The starting design is a helical minibinder of 84 residues, and its target is a DUF736 domain-containing protein.

Target sequence: MVAARETKEDTNMATIGNFTVNGNGFVGTVKTLALGTVKAKIVPVERTSENSPDFRILAGANIEFGAVWKKKNKDTGREYHSVKLDDPSFPAAIYATLVEIEGEEGYSLIWSRPSRD

Starting binder sequence: QRRRRLSRRRWRRFREYLLELMASEEFGRLSRDEQDIILENQWDIYFAEFGGDPEAAAAVMGVEPGNLDEDFERMKEELRRRVQ

Backbone model:
């Protein structure tokens, strides 16, 4: 029996996808235990209101399962991509951040464990 | 009164969540800029739970609605000192 030192940390954050720029959008993969590995495209859409997304996320033959909002912090001017993955088959929406990680090529889709309650 | 107590419980759990996230090894490997992006997104998700109502959010935080972003930045600095 290995008396492994159990890490004190549960997984609170994980990379659940990788994307590269493709035209005015992104192309890549999303990987979760329930979805498996899914090829995905993040395609721009024309905004219809201030709260509408800037991109849609499509799988396979144009099955939409997510959206992306470009955000900008007013004080710092930093831009970021807020991601929501949602589909009728999901028990709950998955929220993530699409971000360039120093030392890695392309964009990583970073999931953070949701606040309980 | 009951609404305020429920709102304070939700705020406390959000702060606890942020502390757990910020203390994780995965988060610690990120650059400061990457960390800030993730935290700002978490704030946006949390703020959406108030239906985008700055008065409700400000009341829970004990701040003026017009200062929410500045007060969030101060909270991030406070929490970073705690996890160091």
């Amino acid at each position: 029996m290995v008396a492994a030192r159990e890490t004190k940390e549960d997984t609170n954050m994980a990379t659940i996808g990788n994307f590269t720029v493709n035209g005015n959008g992104f192309v890549g993969t999303v990987k979760t235990l329930a979805l498996g590995t899914v090829k995905a495209k993040i395609v721009p859409v024309e905004r219809t209101s201030e709260n509408s997304p800037d991109f849609r996320i499509l799988a396979g033959a144009n099955i939409e399962f997510g959206a992306v909002w470009k955000k900008k912090n007013k004080d710092t001017g930093r831009e970021y991509h807020s991601v929501k993955l949602d589909d009728p088959s999901f028990p709950a929406a998955i929220y993530a951040t699409l971000v360039e990680i120093e030392g890695e090529e392309g964009y990583s889709l970073i999931w953070s464990r949701p606040s309980r309650d | 009164q009951r609404r305020r107590r429920l709102s304070r419980r939700r705020w406390r759990r959000f702060r606890e969540y942020l502390l757990e996230l910020m203390a994780s090894e995965e988060f610690g490997r990120l650059s400061r800029d990457e960390q800030d992006i993730i935290l700002e997104n978490q704030w946006d998700i949390y703020f959406a739970e108030f239906g985008g109502d700055p008065e409700a959010a400000a009341a829970v935080m004990g701040v003026e609605p017009g200062n929410l972003d500045e007060d969030f930045e101060r909270m991030k600095e406070e929490l970073r000192r705690r996890v160091q």

The binder's third helix lies across the target's strands, setting I37 against Y80 and V99, and N41 against S82 and T97. Its acidic residues pair with target K71 and R78, while binder L21, E26, F27 and L30 gather around target M13. Every structure and binding outcome here is computed, not measured. Each step is compared with the reference, the best design so far.

## Step 1: I38K and D44E

Q: Could I38K with D44E give the binder a tighter predicted hold?

A: No, a far looser one. In the reference, both sit on helix 3: I38 rests against target I110, and D44 bonds to target K71 and Y80. The variant has no reliable pose. Putting charged lysine against a hydrophobic surface may be costly, but this pair does not separate the edits.

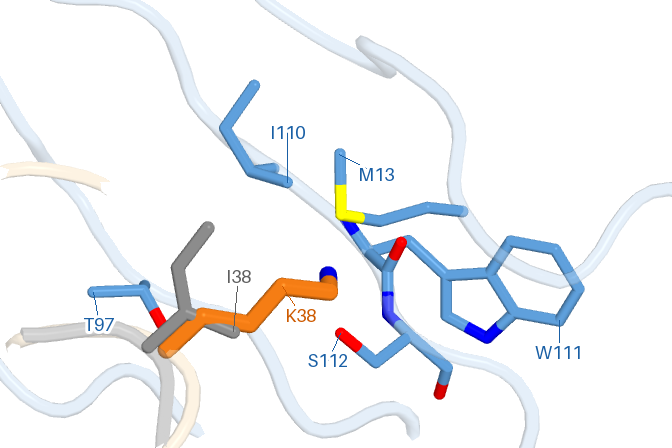
I38K, overlaid on the earlier pose near target M13, T97 and I110, with the old side chain gray, the new one orange and target residues blue. These views use one predicted model apiece and draw its polar contacts as dashes; some don't hold up in repeat predictions, and the text doesn't count them.

## Step 2: L21F and E34K

Q: Would L21F with E34K likely compromise the hold?

A: Yes, the predicted loss is large. L21, on helix 1, touches target N12 and M13. E34, on helix 3, touches target I101 and hydrogen-bonds to the backbone of E102. Reversing its charge might seem to suit E102, yet the variant cannot be placed with confidence, and either edit could be responsible.

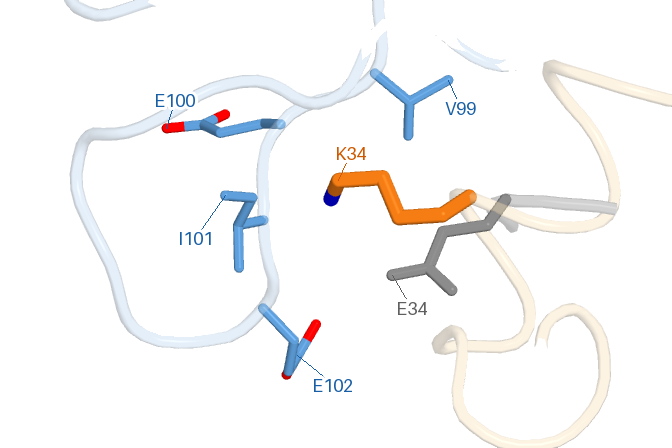
E34K beside target V99, E100, I101 and E102.

## Step 3: E40D

Q: Should I prioritize E40D when choosing binders to make?

A: Yes, predicted binding rises, and this becomes the reference. The shorter acid on helix 3 keeps the hydrogen bond to target N73, the contact with Y80 and the salt bridge to R78. Binder I37 now also touches R78, and binder D69 no longer sits near the like-charged target D75. Aspartate may allow a snugger fit without giving up the charge.

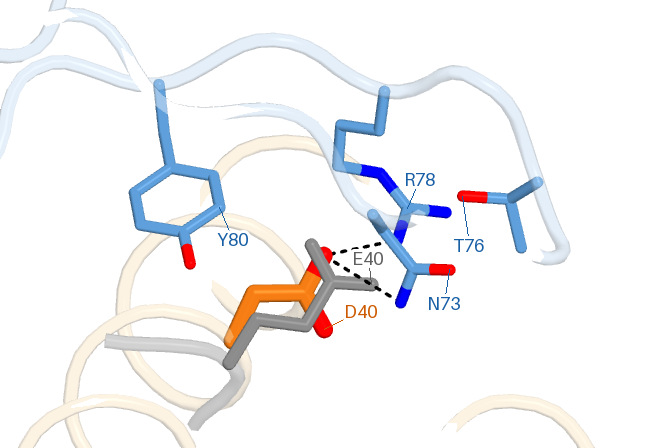
E40D among target N73, R78 and Y80.

## Step 4: L21S

Q: Is the L21S variant a weaker or stronger predicted partner?

A: Apparently neither, so the reference stays. Serine trades leucine's packing against target N12 and M13 for a hydrogen bond to N12. Binder Y17 also gains contact with N12, while binder L30 leaves M13. The new polar contacts plausibly offset the lost packing.

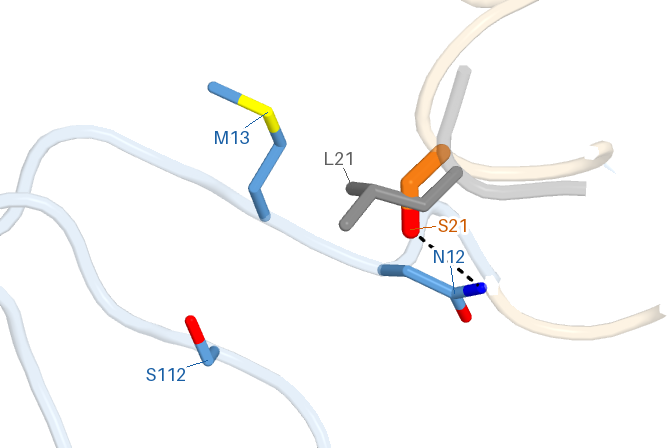
L21S near target N12 and M13.

## Step 5: S31T and A48G

Q: Is S31T with A48G predicted to be better, worse or a tie?

A: Better, and both edits join E40D in the reference. In the loop before helix 3, threonine's extra methyl group may explain why T31 rests against target E102, which serine only grazed. Position 48 has no lasting target contact either way, but neighboring E49 gains a salt bridge to target K84 and a hydrogen bond and packing with Y95. Neither edit can be credited alone.

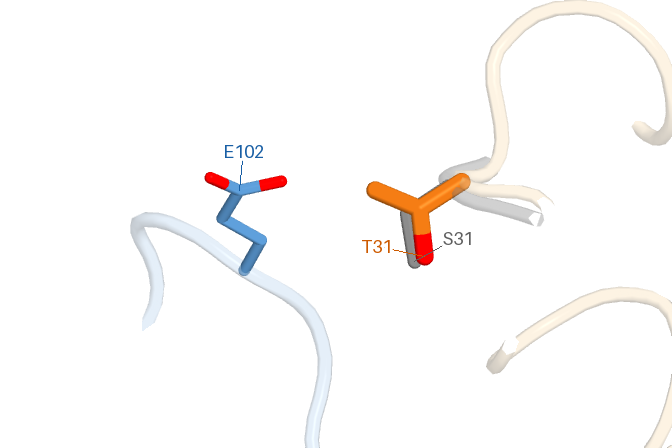
S31T beside target E102.

## Step 6: E73R

Q: Could E73R tighten the modelled hold?

A: No, it loosens it. Binder E73, on helix 5, hydrogen-bonds to target N73, touches D75 and T76, and forms a salt bridge with R78. Arginine keeps none of this, plausibly because R78 repels it. Binder E49 also loses its bridge to target K84.

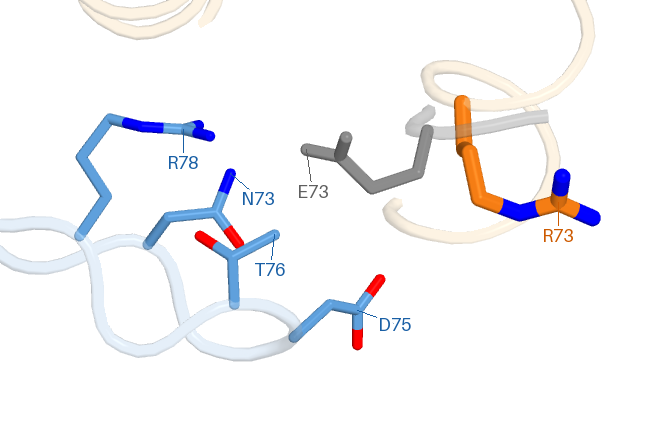
Binder E73R near target N73, D75, T76 and R78.

## Step 7: D44E

Q: Would D44E alone likely compromise the hold?

A: Unlikely; the predicted hold is about the same, and the reference stays. Either acid lies against target K71 and Y80 and pairs with K71's charge, so there seems to be room for the longer chain. This points to I38K as the trouble in step 1, though the reference has since changed.

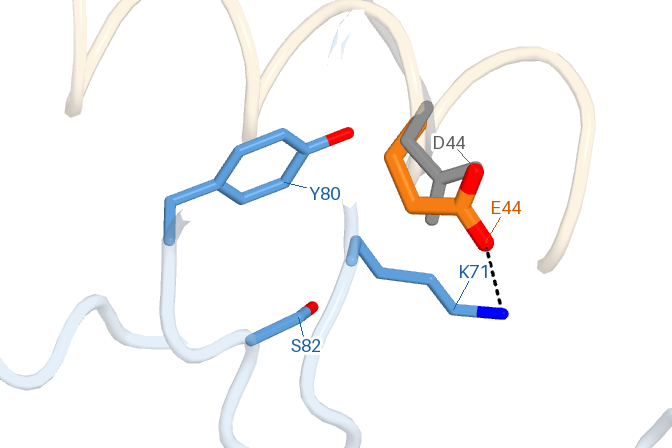
D44E beside target K71, Y80 and S82.

## Step 8: F27Y and L30V

Q: Should F27Y with L30V be a priority?

A: No, predicted binding falls sharply. Binder F27, on helix 2, and L30, in the following loop, both press on target M13. No dependable pose emerges for the variant. An added hydroxyl or a shorter side chain could each spoil the nonpolar pocket around that methionine.

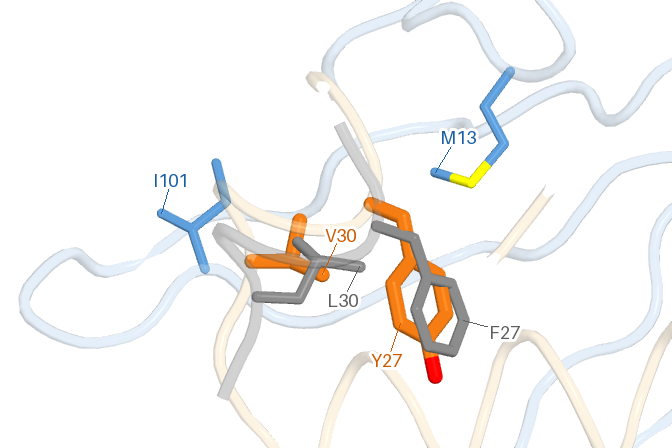
F27Y and L30V near target M13 and I101.

## Step 9: E26D and I38V

Q: Do E26D and I38V make a weaker or stronger partner?

A: Weaker, the prediction suggests. Both shorten a side chain. On helix 2, D26 only brushes target M13, which E26 rested against. V38 just skims target T97 and S112, whereas I38 sits against M13, T97 and I110. Thinner packing is a likely cause, though each edit's share is unknown.

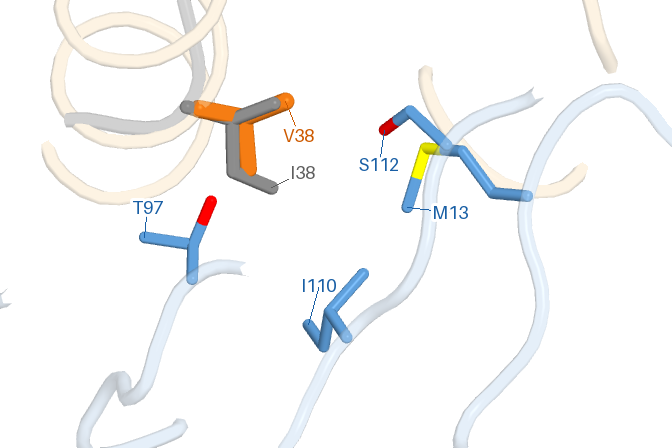
I38V among target M13, T97, I110 and S112.

## Step 10: F14S and E73N

Q: Which tag fits the prediction for F14S with E73N: better, worse or tie?

A: Worse. Position 14, on helix 1, hardly reaches target S115 before or after. Neutral asparagine at binder position 73 hydrogen-bonds to target D75 but gives up the R78 salt bridge, and binder Y17 loses its bond to the target R113 backbone. The missing acid may matter, but F14S could also contribute.

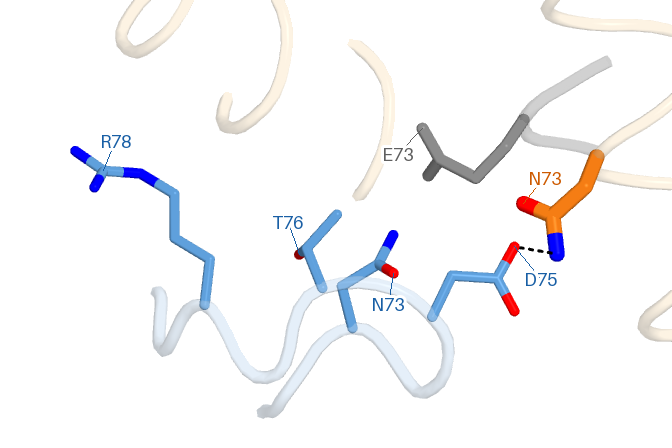
Binder E73N near target N73, D75, T76 and R78.

## Step 11: D44N

Q: Could D44N give a tighter hold?

A: No, the computed hold stays similar, and the reference is unchanged. Asparagine still lies against target K71 and Y80, exchanging the K71 salt bridge for a hydrogen bond to target S82. Binder E49 also lets go of target K84 and Y95, so neither those contacts nor the charge at 44 appears essential.

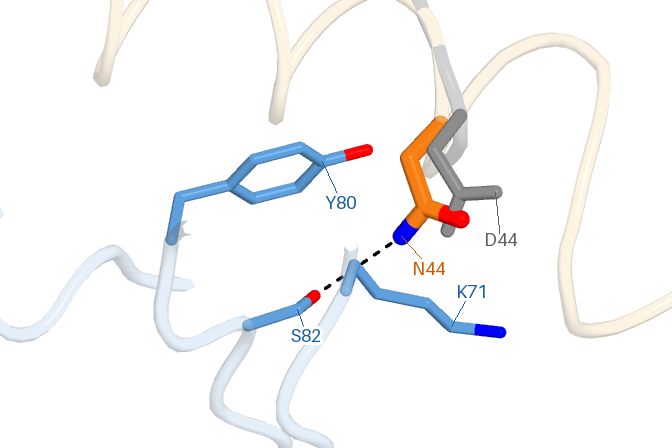
D44N beside target K71, Y80 and S82.

## Step 12: F14N and E34S

Q: Would F14N with E34S be expected to compromise the hold?

A: Yes, probably. Binder N14 gains a hydrogen bond to target S115, while S34 bonds to the backbone of target E100, abandoning I101 and E102. The pose shifts, and binder Y17 loses its bond to target R113 and its contact with S115. The new bonds apparently fail to pay for that rearrangement.

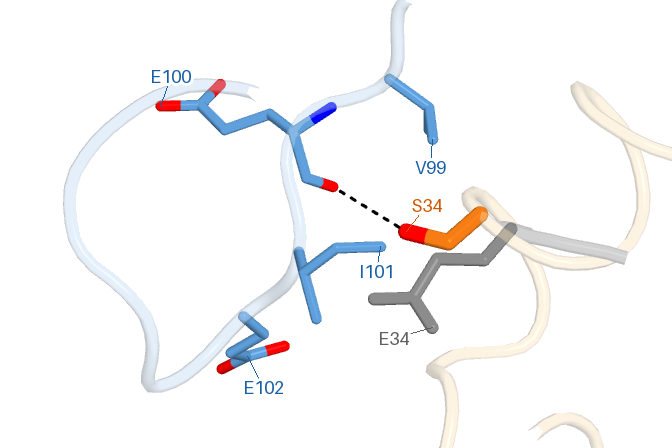
E34S beside target V99, E100, I101 and E102.

## Step 13: E73K

Q: Should I put E73K high on the list to make?

A: No, predicted binding falls. Like arginine, lysine finds no stable contact where glutamate engages target N73, D75, T76 and R78. Binder E49 loses target K84 and Y95 too. These single edits suggest that the position needs an acid to face R78.

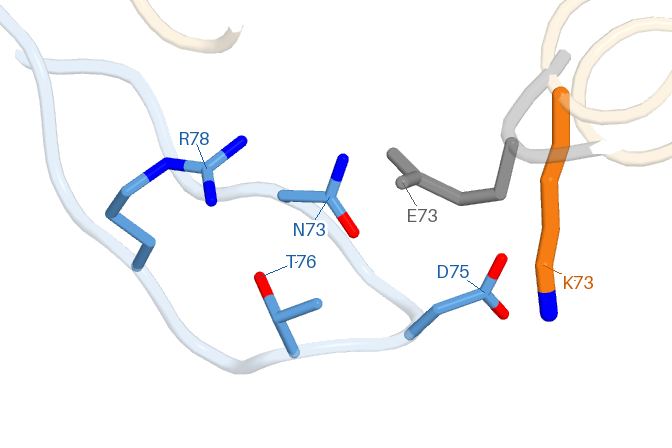
Binder E73K near target N73, D75, T76 and R78.

## Step 14: D40E and E70D

Q: Is the variant with D40E and E70D a weaker or stronger partner?

A: Weaker, by prediction. Restored E40 keeps the target N73 and R78 contacts but lacks the hydrogen bond that D40's backbone makes to target Y80. On helix 5, D70 stops touching target D75 yet stays near its like charge. The result agrees with step 3, although E70D may share the cost.

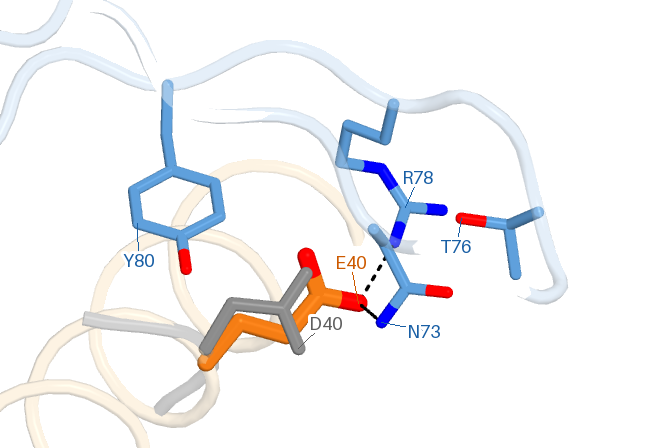
D40E among target N73, R78 and Y80.

## Step 15: N41T

Q: Does N41T come out better, worse or tied?

A: Far worse in the prediction. Midway along helix 3, N41 lies against target Y80 and hydrogen-bonds to S82, T97 and the A96 backbone. Of those bonds, threonine keeps only the one to T97, and it leaves Y80. Its short, branched side chain probably cannot span the strands as the amide does.

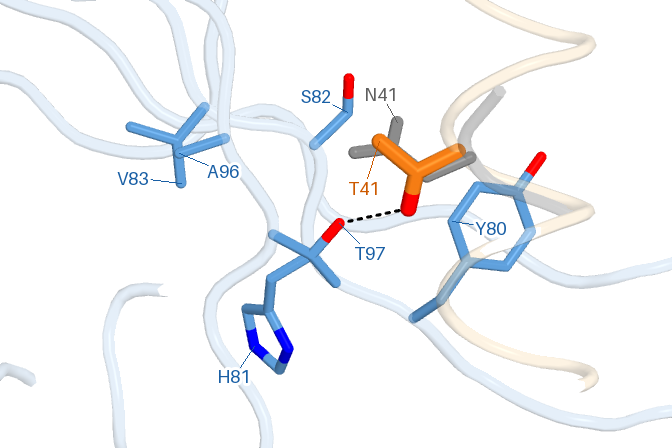
N41T among target Y80, S82, A96 and T97.

## Step 16: Q42E and E73R

Q: Could Q42E with E73R tighten the hold?

A: No, the modelled hold is much looser. On helix 3, E42 hydrogen-bonds to target S112, which glutamine scarcely touched. Binder R73 again has no lasting contact, and binder Y17 loses its bond to target R113. The drop exceeds that of E73R alone, suggesting that Q42E adds harm here despite its new bond.

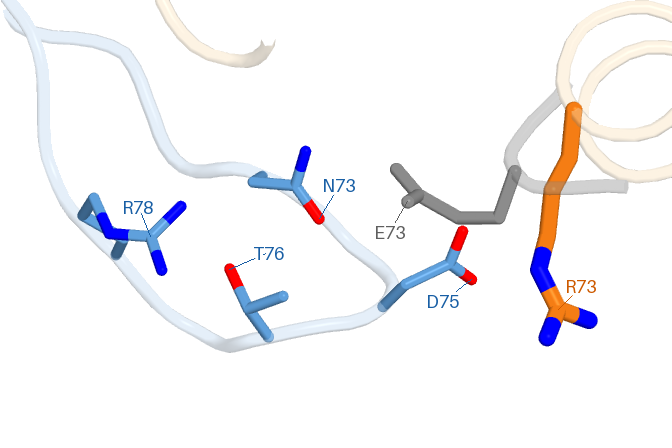
Binder E73R near target N73, D75, T76 and R78.

## Step 17: D40Q and Q42E

Q: Would D40Q with Q42E likely compromise the hold?

A: Yes, severely, according to the prediction. Q40 still contacts target N73 and Y80 but, being neutral, forfeits the R78 salt bridge. E42 again bonds to target S112, while binder N41 slips off Y80. The lost charge pair is a plausible cause, but neither edit is tried alone.

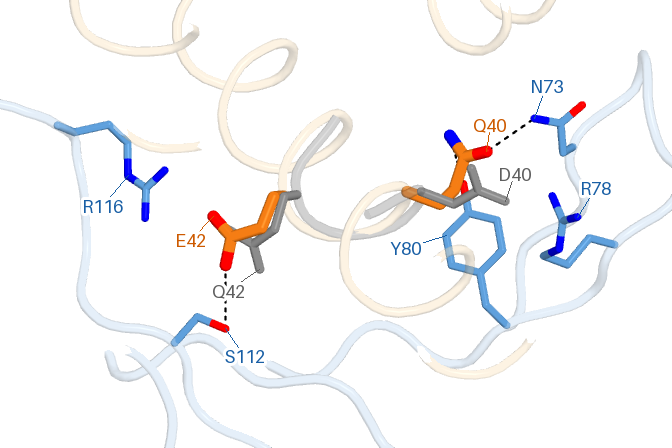
D40Q and Q42E with target N73, R78, Y80 and S112.

## Step 18: L21R and E34Q

Q: Should I prioritize L21R with E34Q?

A: No, expected binding drops steeply. Binder R21 replaces leucine's packing with hydrogen bonds to the backbone of target M13 and W111. Q34 moves from target I101 and E102 to V99 and E100, and binder T31 loses E102. Since serine is tolerated at 21, arginine's bulk or charge may be at fault, or else the change at 34.

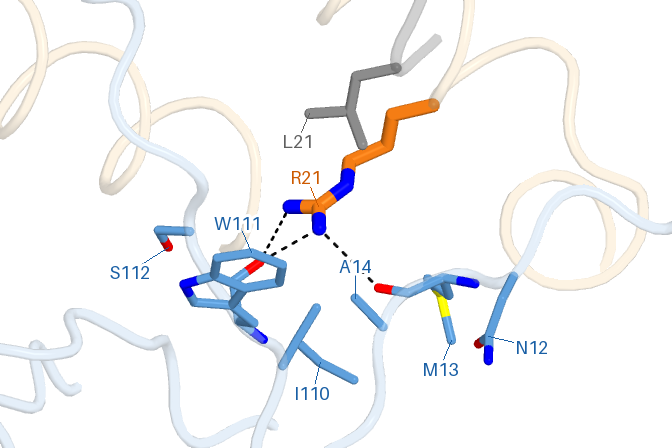
L21R near target N12, M13 and W111.

## What the target wants

The best design is the reference from step 5, carrying S31T, E40D and A48G. It is predicted to bind far better than the start, with a confidently modelled interface.

Final binder sequence: QRRRRLSRRRWRRFREYLLELMASEEFGRLTRDEQDIILDNQWDIYFGEFGGDPEAAAAVMGVEPGNLDEDFERMKEELRRRVQ

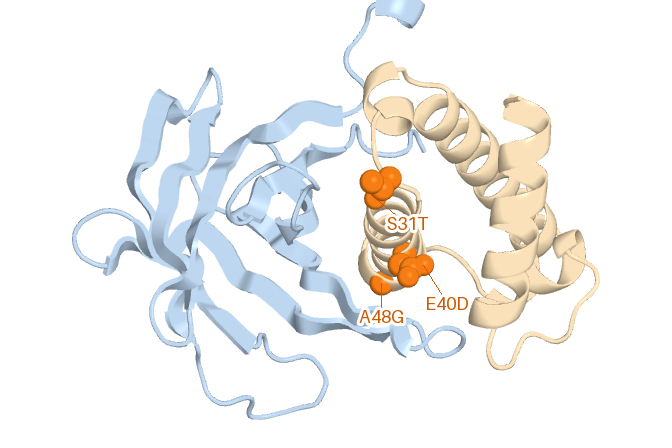
The whole final complex, with the target pale blue, the binder pale orange and side chains that differ from the start as orange spheres.

The predictions favor asparagine at binder position 41, bridging target S82, A96 and T97, and acids facing target R78: aspartate at 40 and glutamate at 73. They also favor T31 and G48 taken together. With less certainty, since the evidence comes from paired edits, they favor keeping E34 and the packing of E26, F27, L30 and I38 around target M13.

Binder position 44 accepts aspartate, glutamate or asparagine, and 21 accepts serine as well as leucine. The predictions argue against a positive charge at 73, threonine at 41 and probably lysine at 38 or glutamate at 42. Several variants gain a hydrogen bond and still fare worse, so a new bond seems a poor trade for established packing and charge pairs.